Mutating a nanobody against a RiboL-PSP-HEPN domain

The target was a RiboL-PSP-HEPN domain-containing protein from Rhodobacterales, and the sequence used may represent a single domain of it. The site lay on its helices and combined nonpolar and aromatic side chains with several arginines.

Target sequence: MFSVTIVATYESIIKETLIEYAGRFHSKYQSHVEGDFSKMNARISLDNLKAYSIQFGLAPWRDADAPRNATTFHKVLHLDRPIIERRFRKDLAASYGNLFRWRNDYAHERTASTTFGEVYESHRVGQYVIRAFVKAFEQG

Starting nanobody: EVQLVESGGGLVQAGGSLRLSCAASGSISSALEVGWYRQAPGKQRVVVASIVGFGIANYSNSVKGRFTISRDNAKNTVYLQMNSLKPEDTAVYYCWLISEDLEDYWGQGTQVTVSS

Predicted structure:
């Protein structure tokens, strides 16, 4: 199923990003993160990603209008979201979230609950959440 | 500014194969999407195949199973392997890219003609 492939790819990228980031500090921490994240196949919702950015100690978003406890991941996402949504005329959070709902529907029912075209378009938009996460962690 | 240059088009008999190449002057690994459109005489330009973020390929129904898109990030090149060609595949094929800055770039096109 196309949504299953997309979600698995996103999960792999998130795991690699966090493992690489942890490795900047110590190889033992990197190995610990690798072990923990082998079980994260369903835990990359937008809220999970925001929580990881806090948990891993990403630099805080320090602008006067920044939300409380926001990190540079929140900032990157905030700055890029309206541009992406205008370009593709789709809600970013919904596009990202729908991919997991459709993956879960398929896994439970063994049938597709949406069209191939909708999954494709949601991936075109939703991939940006992953790119924002990677960009934020590359910047530190 | 990204420049895209297609090559590999030509005349081929039905049932034959061609491989199109698209050399990019900038990084294709950072692009949001790279791919191929085609335009048959008197028709609109339509998508054929694309690689959308993180190497995930998509195909139009008319080419699925016959065409394969791939890329070589080290060479900044996108490929379209076209097998089992049919006369209705006759078109000008355009390489296309959406940059990380959300700008669209197009090649000049390469002609593919499939004779019966």
């Amino acid at each position: 199923m196309f949504s299953v492939t997309i979600v698995a790819t996103y999960e792999s990228i998130i795991k690699e990003t966090l493992i690489e980031y942890a490795g900047r500090f110590h190889s033992k921490y990197q190995s610990h993160v690798e072990g923990d994240f082998s079980k994260m196949n369903a835990r990359i919702s937008l809220d999970n990603l925001k929580a990881y950015s806090i948990q891993f100690g990403l630099a805080p978003w320090r602008d006067a209008d920044a939300p409380r406890n926001a990190t540079t991941f929140h900032k990157v996402l905030h700055l890029d979201r309206p541009i992406i949504e205008r370009r593709f005329r789709k809600d970013l959070a919904a596009s990202y979230g729908n991919l997991f709902r459709w993956r879960n529907d398929y896994a439970h029912e063994r049938t597709a609950s949406t069209t191939f075209g909708e999954v494709y378009e949601s991936h075109r938009v939703g991939q940006y959440v992953i790119r924002a996460f990677v960009k934020a962690f590359e910047q530190g | 500014e990204v420049q895209l240059v297609e090559s590999g088009g030509g005349l081929v008999q039905a049932g034959g194969s061609l491989r199109l190449s698209c050399a990019a002057s900038g990084s294709i690994s950072s692009a949001l999407e790279v791919g191929w459109y085609r335009q048959a005489p008197g028709k609109q330009r339509v998508v054929v195949a694309s690689i959308v973020g993180f190497g995930i390929a998509n195909y139009s129904n008319s080419v699925k199973g016959r065409f394969t898109i791939s890329r070589d990030n080290a060479k900044n090149t996108v490929y379209l392997q076209m097998n089992s060609l049919k006369p209705e595949d006759t078109a000008v094929y355009y390489c296309w890219l959406i940059s990380e800055d959300l700008e669209d770039y197009w090649g000049q096109g390469t002609q593919v003609t499939v004779s019966s």

Residues were numbered sequentially along each chain, without an antibody numbering scheme. All structures and binding outcomes were computed, and none was measured. Every mutation was made in the binder, and each mutant was built from and compared with the best design so far, termed the reference.

If Val52 to Asn and Ala57 to Pro were introduced together, binding was predicted to weaken. In CDR2, Val52 had rested against the target's Tyr120, His123 and Arg124, while Ala57 only grazed its Phe2. The mutant could not be placed reliably. Either a polar amide at a packed position or a proline constraining the backbone could have been responsible.

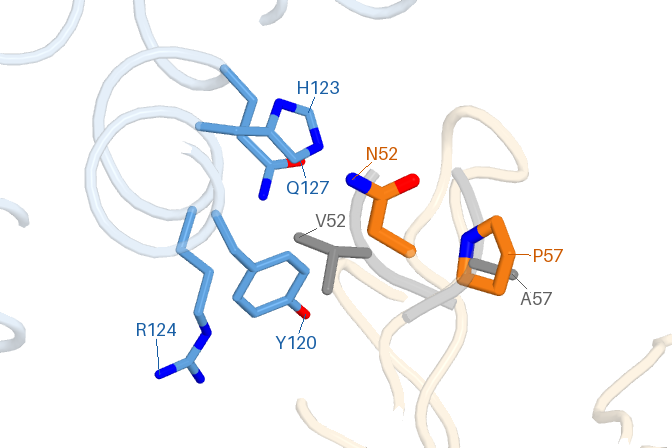
Val52 to Asn and Ala57 to Pro (old side chains gray, new orange), with target Tyr120, His123, Arg124 and Gln127 in blue. Each close-up shows one of several predicted models, with close polar atoms joined by dashes; only those that persist from model to model count as bonds in the text.

Ile51 to Leu with Asn58 to Phe, both in CDR2, was likely beneficial for binding. Position 51 made no lasting contact with either side chain. Asn58 had met the target's Phe116 and Tyr120, and the new ring also reached Phe2, Ile6 and His123. An aromatic group plausibly suited this largely nonpolar patch better than an amide, although neither mutation was tested alone. This mutant became the reference.

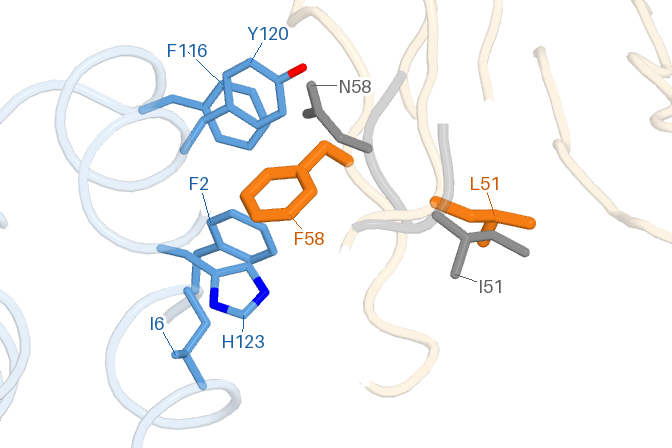
Asn58 to Phe and Ile51 to Leu, with target Phe2, Ile6, Phe116, Tyr120 and His123.

With Asp104 to Glu in CDR3, predicted binding suffered. Both acids formed a salt bridge with the target's Arg87, but the binder's Leu102 lost its packing against Arg87 and Phe88 and met Tyr128 instead. The extra methylene may have preserved the charge pair at the cost of displacing the loop.

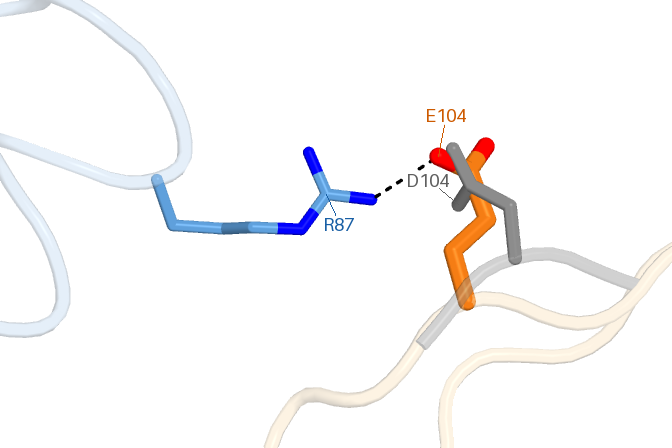
Asp104 to Glu, with target Arg87.

If Gly53 to Ser in CDR2 was combined with Ile98 to Pro in CDR3, binding was expected to weaken. Gly53 had made a backbone hydrogen bond to the target's His123, whereas serine lay against Thr9. Residue 98, previously at the margin, now engaged the target's Arg131. The binder shifted, and its Glu33 lost a salt bridge to Arg124. Either mutation could have driven the movement.

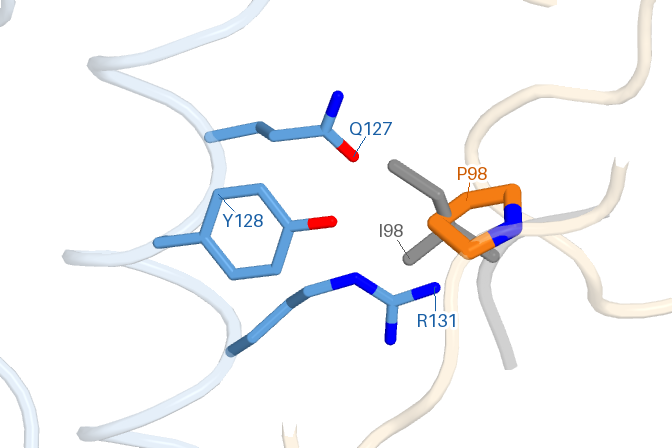
Ile98 to Pro, with the old binder laid onto the new pose and target Gln127, Tyr128 and Arg131.

Gly53 to Leu with Asp104 to Phe was likely very detrimental to binding. No dependable complex emerged. The pair added bulk where the binder's backbone had met the target's His123 and removed the charge facing Arg87, so there were two plausible causes.

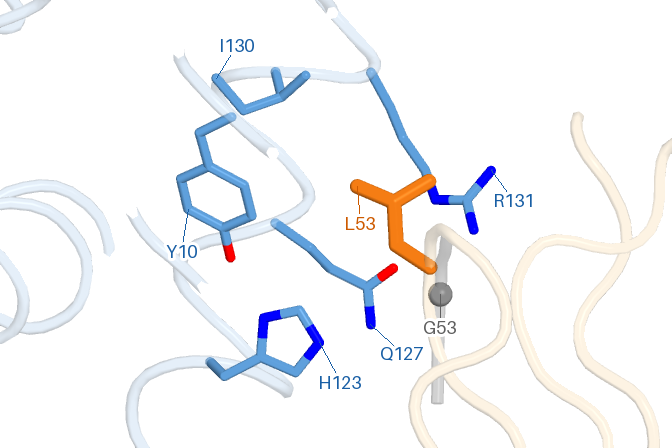
Gly53 to Leu, with target Tyr10, His123, Gln127, Ile130 and Arg131.

With Gly53 to Leu alone, predicted binding suffered severely, again without a reliable placement. This mutation was thus sufficient for a large loss. Glycine probably allowed the loop a close approach to the target's His123, or a backbone conformation, that a side chain would hinder.

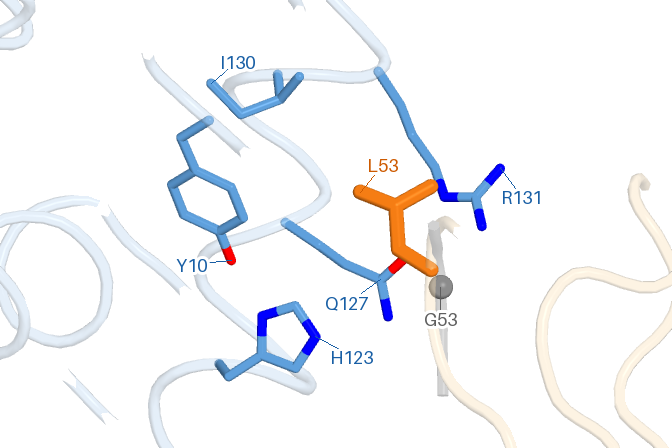
The single mutation Gly53 to Leu, with target Tyr10, His123, Gln127, Ile130 and Arg131.

If Ile56 to Lys was introduced into CDR2, binding was predicted to weaken. Lysine kept isoleucine's contacts with the target's Phe2, Ile6, Thr9 and His123, added Thr5 and hydrogen bonded to Thr9. However, the binder's nearby Phe58 withdrew from Phe2 and His123. The new bond perhaps failed to repay that loss and the cost of placing a charge on a largely nonpolar surface.

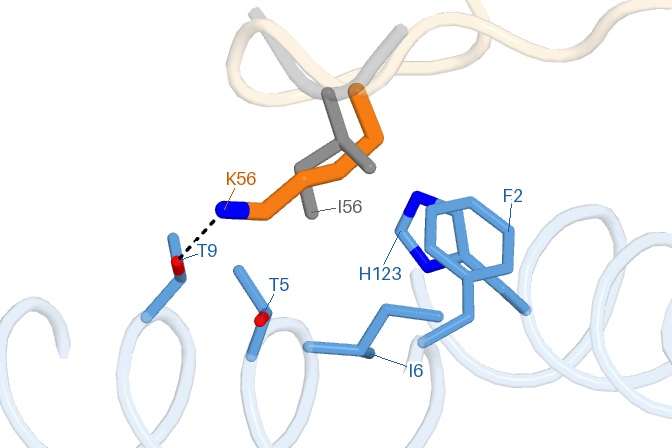
Ile56 to Lys, with target Phe2, Thr5, Ile6, Thr9 and His123.

Asp104 to Leu was likely highly detrimental to binding. Leucine could not replace the salt bridge to the target's Arg87, and the binder's position became uncertain. Set beside the smaller loss with glutamate, this suggested that the negative charge mattered most and side-chain length refined the fit.

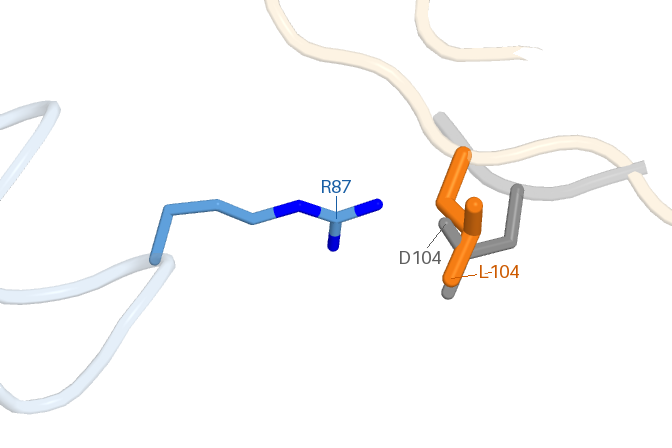
Asp104 to Leu, with target Arg87.

With Glu33 to Gln in CDR1 and Ala57 to Trp in CDR2, modelled binding suffered greatly. Glu33 had formed a salt bridge with the target's Arg124 and a hydrogen bond with Tyr120. Glutamine instead made neutral hydrogen bonds to Arg124 and Tyr128, while tryptophan, like alanine, only brushed Phe2. The lost charge pair was the more evident explanation, but a cost from the bulky tryptophan could not be excluded.

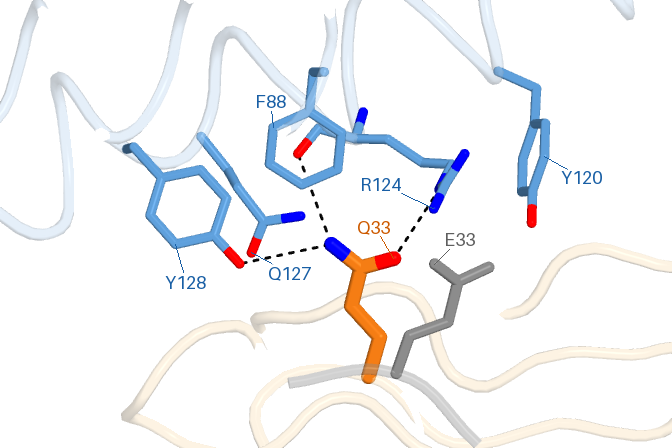
Glu33 to Gln, with target Phe88, Tyr120, Arg124, Gln127 and Tyr128.

If Gly53 to Pro and Phe58 to Thr were introduced, binding was expected to weaken sharply, and the complex could not be modelled with confidence. Proline restricted the backbone beside the target's His123, and threonine offered much less surface to the patch around Phe116 and Tyr120. Their contributions could not be separated.

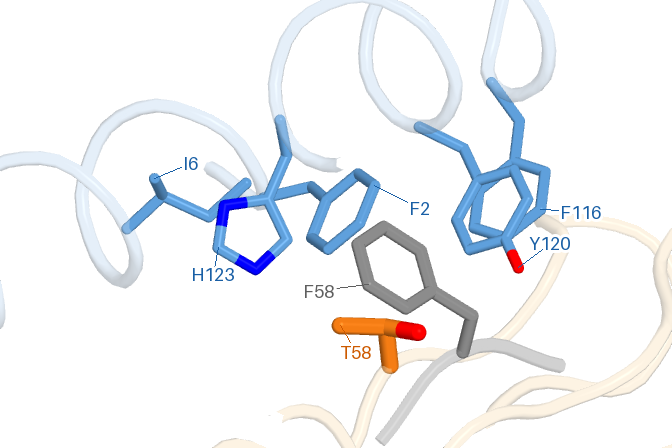
Phe58 to Thr, with target Phe2, Ile6, Phe116, Tyr120 and His123.

Phe58 to Gln with Asp104 to Glu was likely very detrimental to binding, and gave no trustworthy arrangement. Glutamate alone had cost less and kept the bridge to the target's Arg87. Exchanging the ring at position 58 for a polar amide therefore probably deepened the loss.

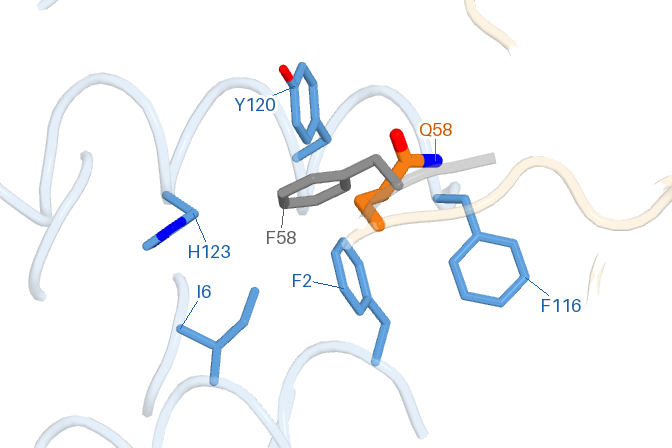
Phe58 to Gln, with target Phe2, Ile6, Phe116, Tyr120 and His123.

With Phe54 to Ile and Ile56 to Tyr, both in CDR2, predicted binding suffered severely. Phe54 had sat among the target's Tyr10, Ile13, Gln127, Ile130 and Arg131, while Ile56 covered the adjoining surface at Phe2 and Ile6. The mutant had no well-defined position, perhaps because isoleucine underfilled the first site or tyrosine crowded the second.

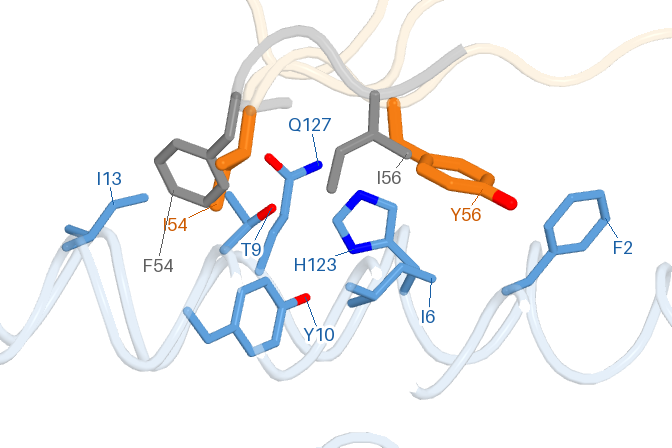
Phe54 to Ile and Ile56 to Tyr, with target Phe2, Ile6, Thr9, Tyr10, Ile13, His123 and Gln127.

If Phe54 to Tyr and Ile56 to Thr were introduced, binding was predicted to weaken greatly, and placement was again unreliable. Each mutation brought a hydroxyl toward nonpolar target residues, Ile13 and Ile130 for position 54 and Phe2 and Ile6 for position 56. Burying either group without a partner could have been costly.

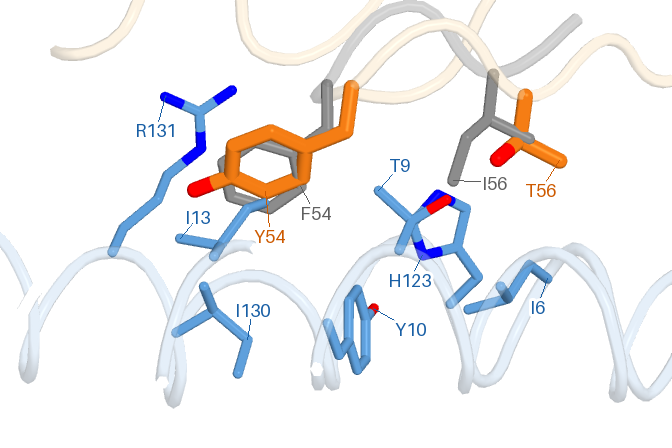
Phe54 to Tyr and Ile56 to Thr, with target Ile6, Thr9, Tyr10, Ile13, His123, Ile130 and Arg131.

Leu32 to Val in CDR1 with Ile98 to Leu in CDR3 was likely beneficial for binding. Valine kept leucine's contact with the target's Tyr128 and added Arg131. Ile98 had only skirted the target's Phe88, but Leu98 settled against it as the binder's Leu102 let go. Both mutations altered shape while remaining nonpolar, and either may have improved the fit. The pair was carried into a new reference.

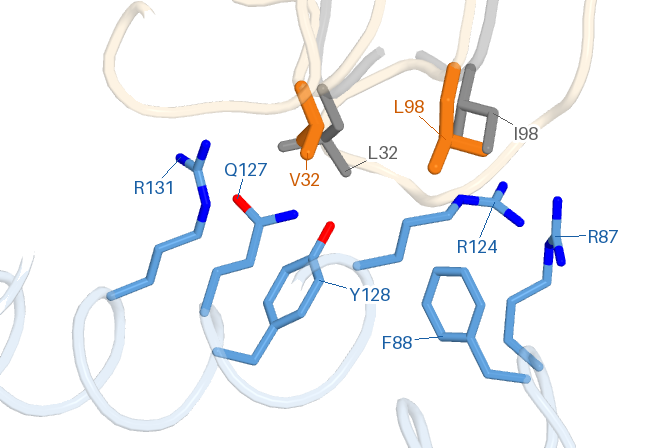
Leu32 to Val and Ile98 to Leu, with target Arg87, Phe88, Arg124, Gln127, Tyr128 and Arg131.

With Val32 to Leu and Glu33 to Arg, predicted binding suffered heavily, and no credible complex was obtained. Leucine had been accommodated at position 32 in earlier references, whereas arginine replaced the salt bridge to the target's Arg124 with a like charge. Repulsion was the likelier cause, though it was not isolated.

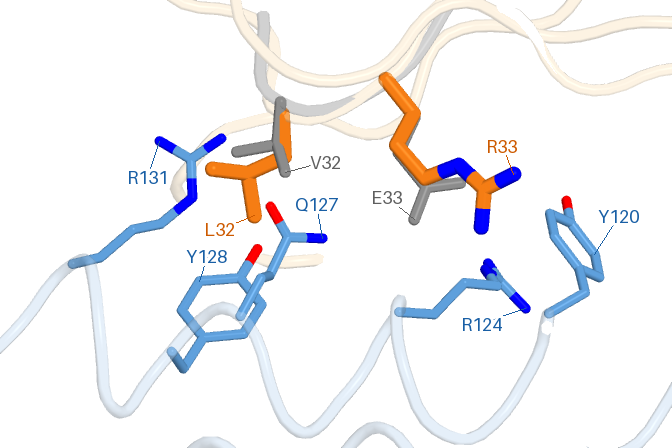
Glu33 to Arg and Val32 to Leu, laid onto the earlier design's pose, with target Tyr120, Arg124, Gln127, Tyr128 and Arg131.

If Val52 to Thr was introduced, binding was predicted to improve. Threonine retained the packing against the target's Tyr120 and His123. Valine had bonded to His123 and Gln127 through backbone atoms, whereas threonine made a side-chain hydrogen bond to His123, and the binder's Ser50 gained one to Tyr120. Adding a hydroxyl while keeping valine's branched shape probably explained the gain, since the mutant carrying unbranched asparagine had fared worse, albeit alongside a proline. Thr52 was kept in the reference.

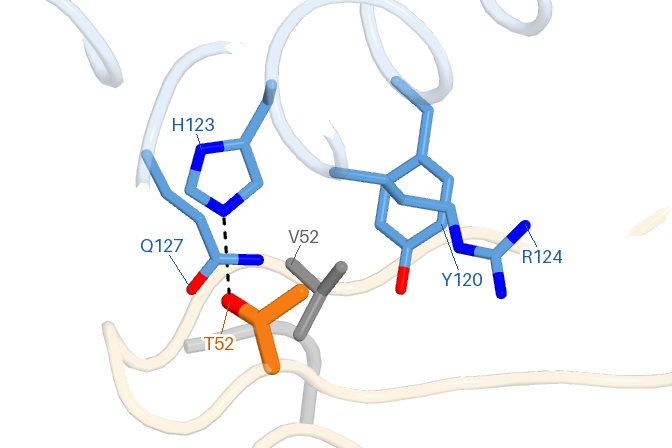
Val52 to Thr, with target Tyr120, His123, Arg124 and Gln127.

Ala57 to Ile was likely neutral for binding. Both side chains scarcely reached the target, and neighbouring contacts were gained and lost with no apparent net effect. The position seemed too peripheral to profit from added bulk, and the reference retained alanine.

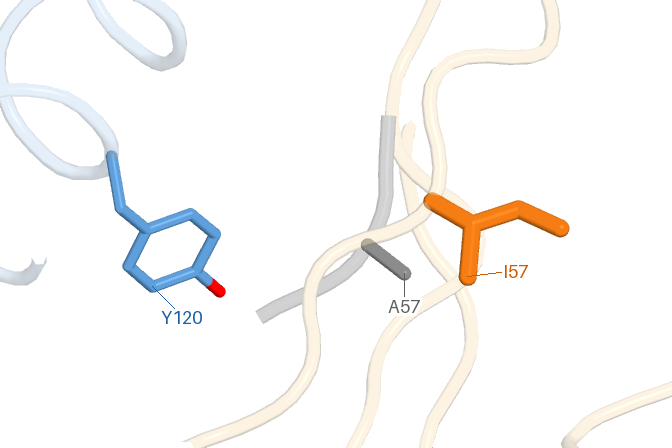
Ala57 to Ile, with target Tyr120.

With Val32 to Leu and Phe58 to Asn, both returns to starting residues, predicted binding suffered greatly. Leucine met the target's Tyr128 and Arg131 just as valine had. Phe58 had lain against the target's Gly117 and Tyr120, while asparagine touched Phe116 and Tyr120. The loss was consistent with a preference for a ring there, although these modest contact changes did not explain its size.

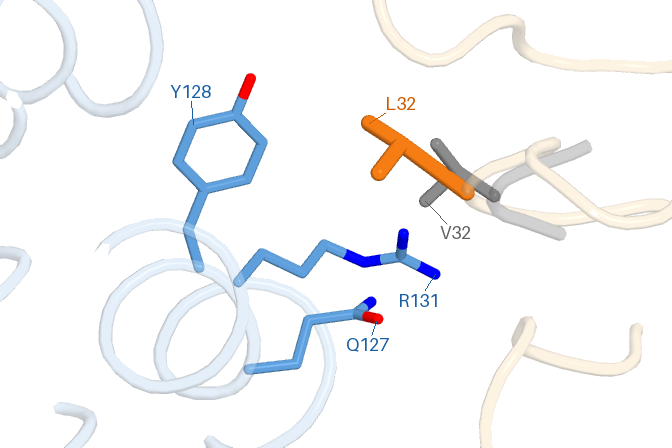
Val32 to Leu, with target Gln127, Tyr128 and Arg131.

The best design overall was the Val52 to Thr mutant, which also carried Leu32 to Val, Ile51 to Leu, Asn58 to Phe and Ile98 to Leu. It was predicted to bind far better than the starting nanobody, with moderate confidence in the modelled interface.

Final nanobody: EVQLVESGGGLVQAGGSLRLSCAASGSISSAVEVGWYRQAPGKQRVVVASLTGFGIAFYSNSVKGRFTISRDNAKNTVYLQMNSLKPEDTAVYYCWLLSEDLEDYWGQGTQVTVSS

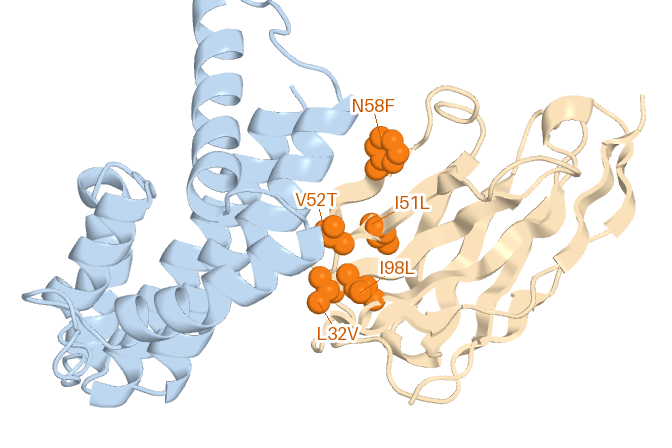
The whole final complex, with the target pale blue, the binder pale orange and side chains differing from the start as orange spheres.

Taken together, the predictions favoured a closely fitted CDR2 supported by salt bridges from the other loops. In CDR2 they favoured glycine at position 53, threonine at 52 against the target's His123, and an aromatic ring at 58 against Tyr120. Phe54 near the target's Tyr10, Ile13 and Ile130, and Ile56 against its Phe2 and Ile6, were best left nonpolar and unchanged in shape. The target's Arg124 and Arg87 called for acids, glutamate at binder position 33 and the shorter aspartate at 104. Valine at 32 and leucine at 98 were favoured as a pair, facing the target's Tyr128 and Phe88 respectively. The changes to avoid, several inferred only from double mutants, were a side chain at 53, polar groups at 54, 56 or 58, and loss or reversal of either negative charge.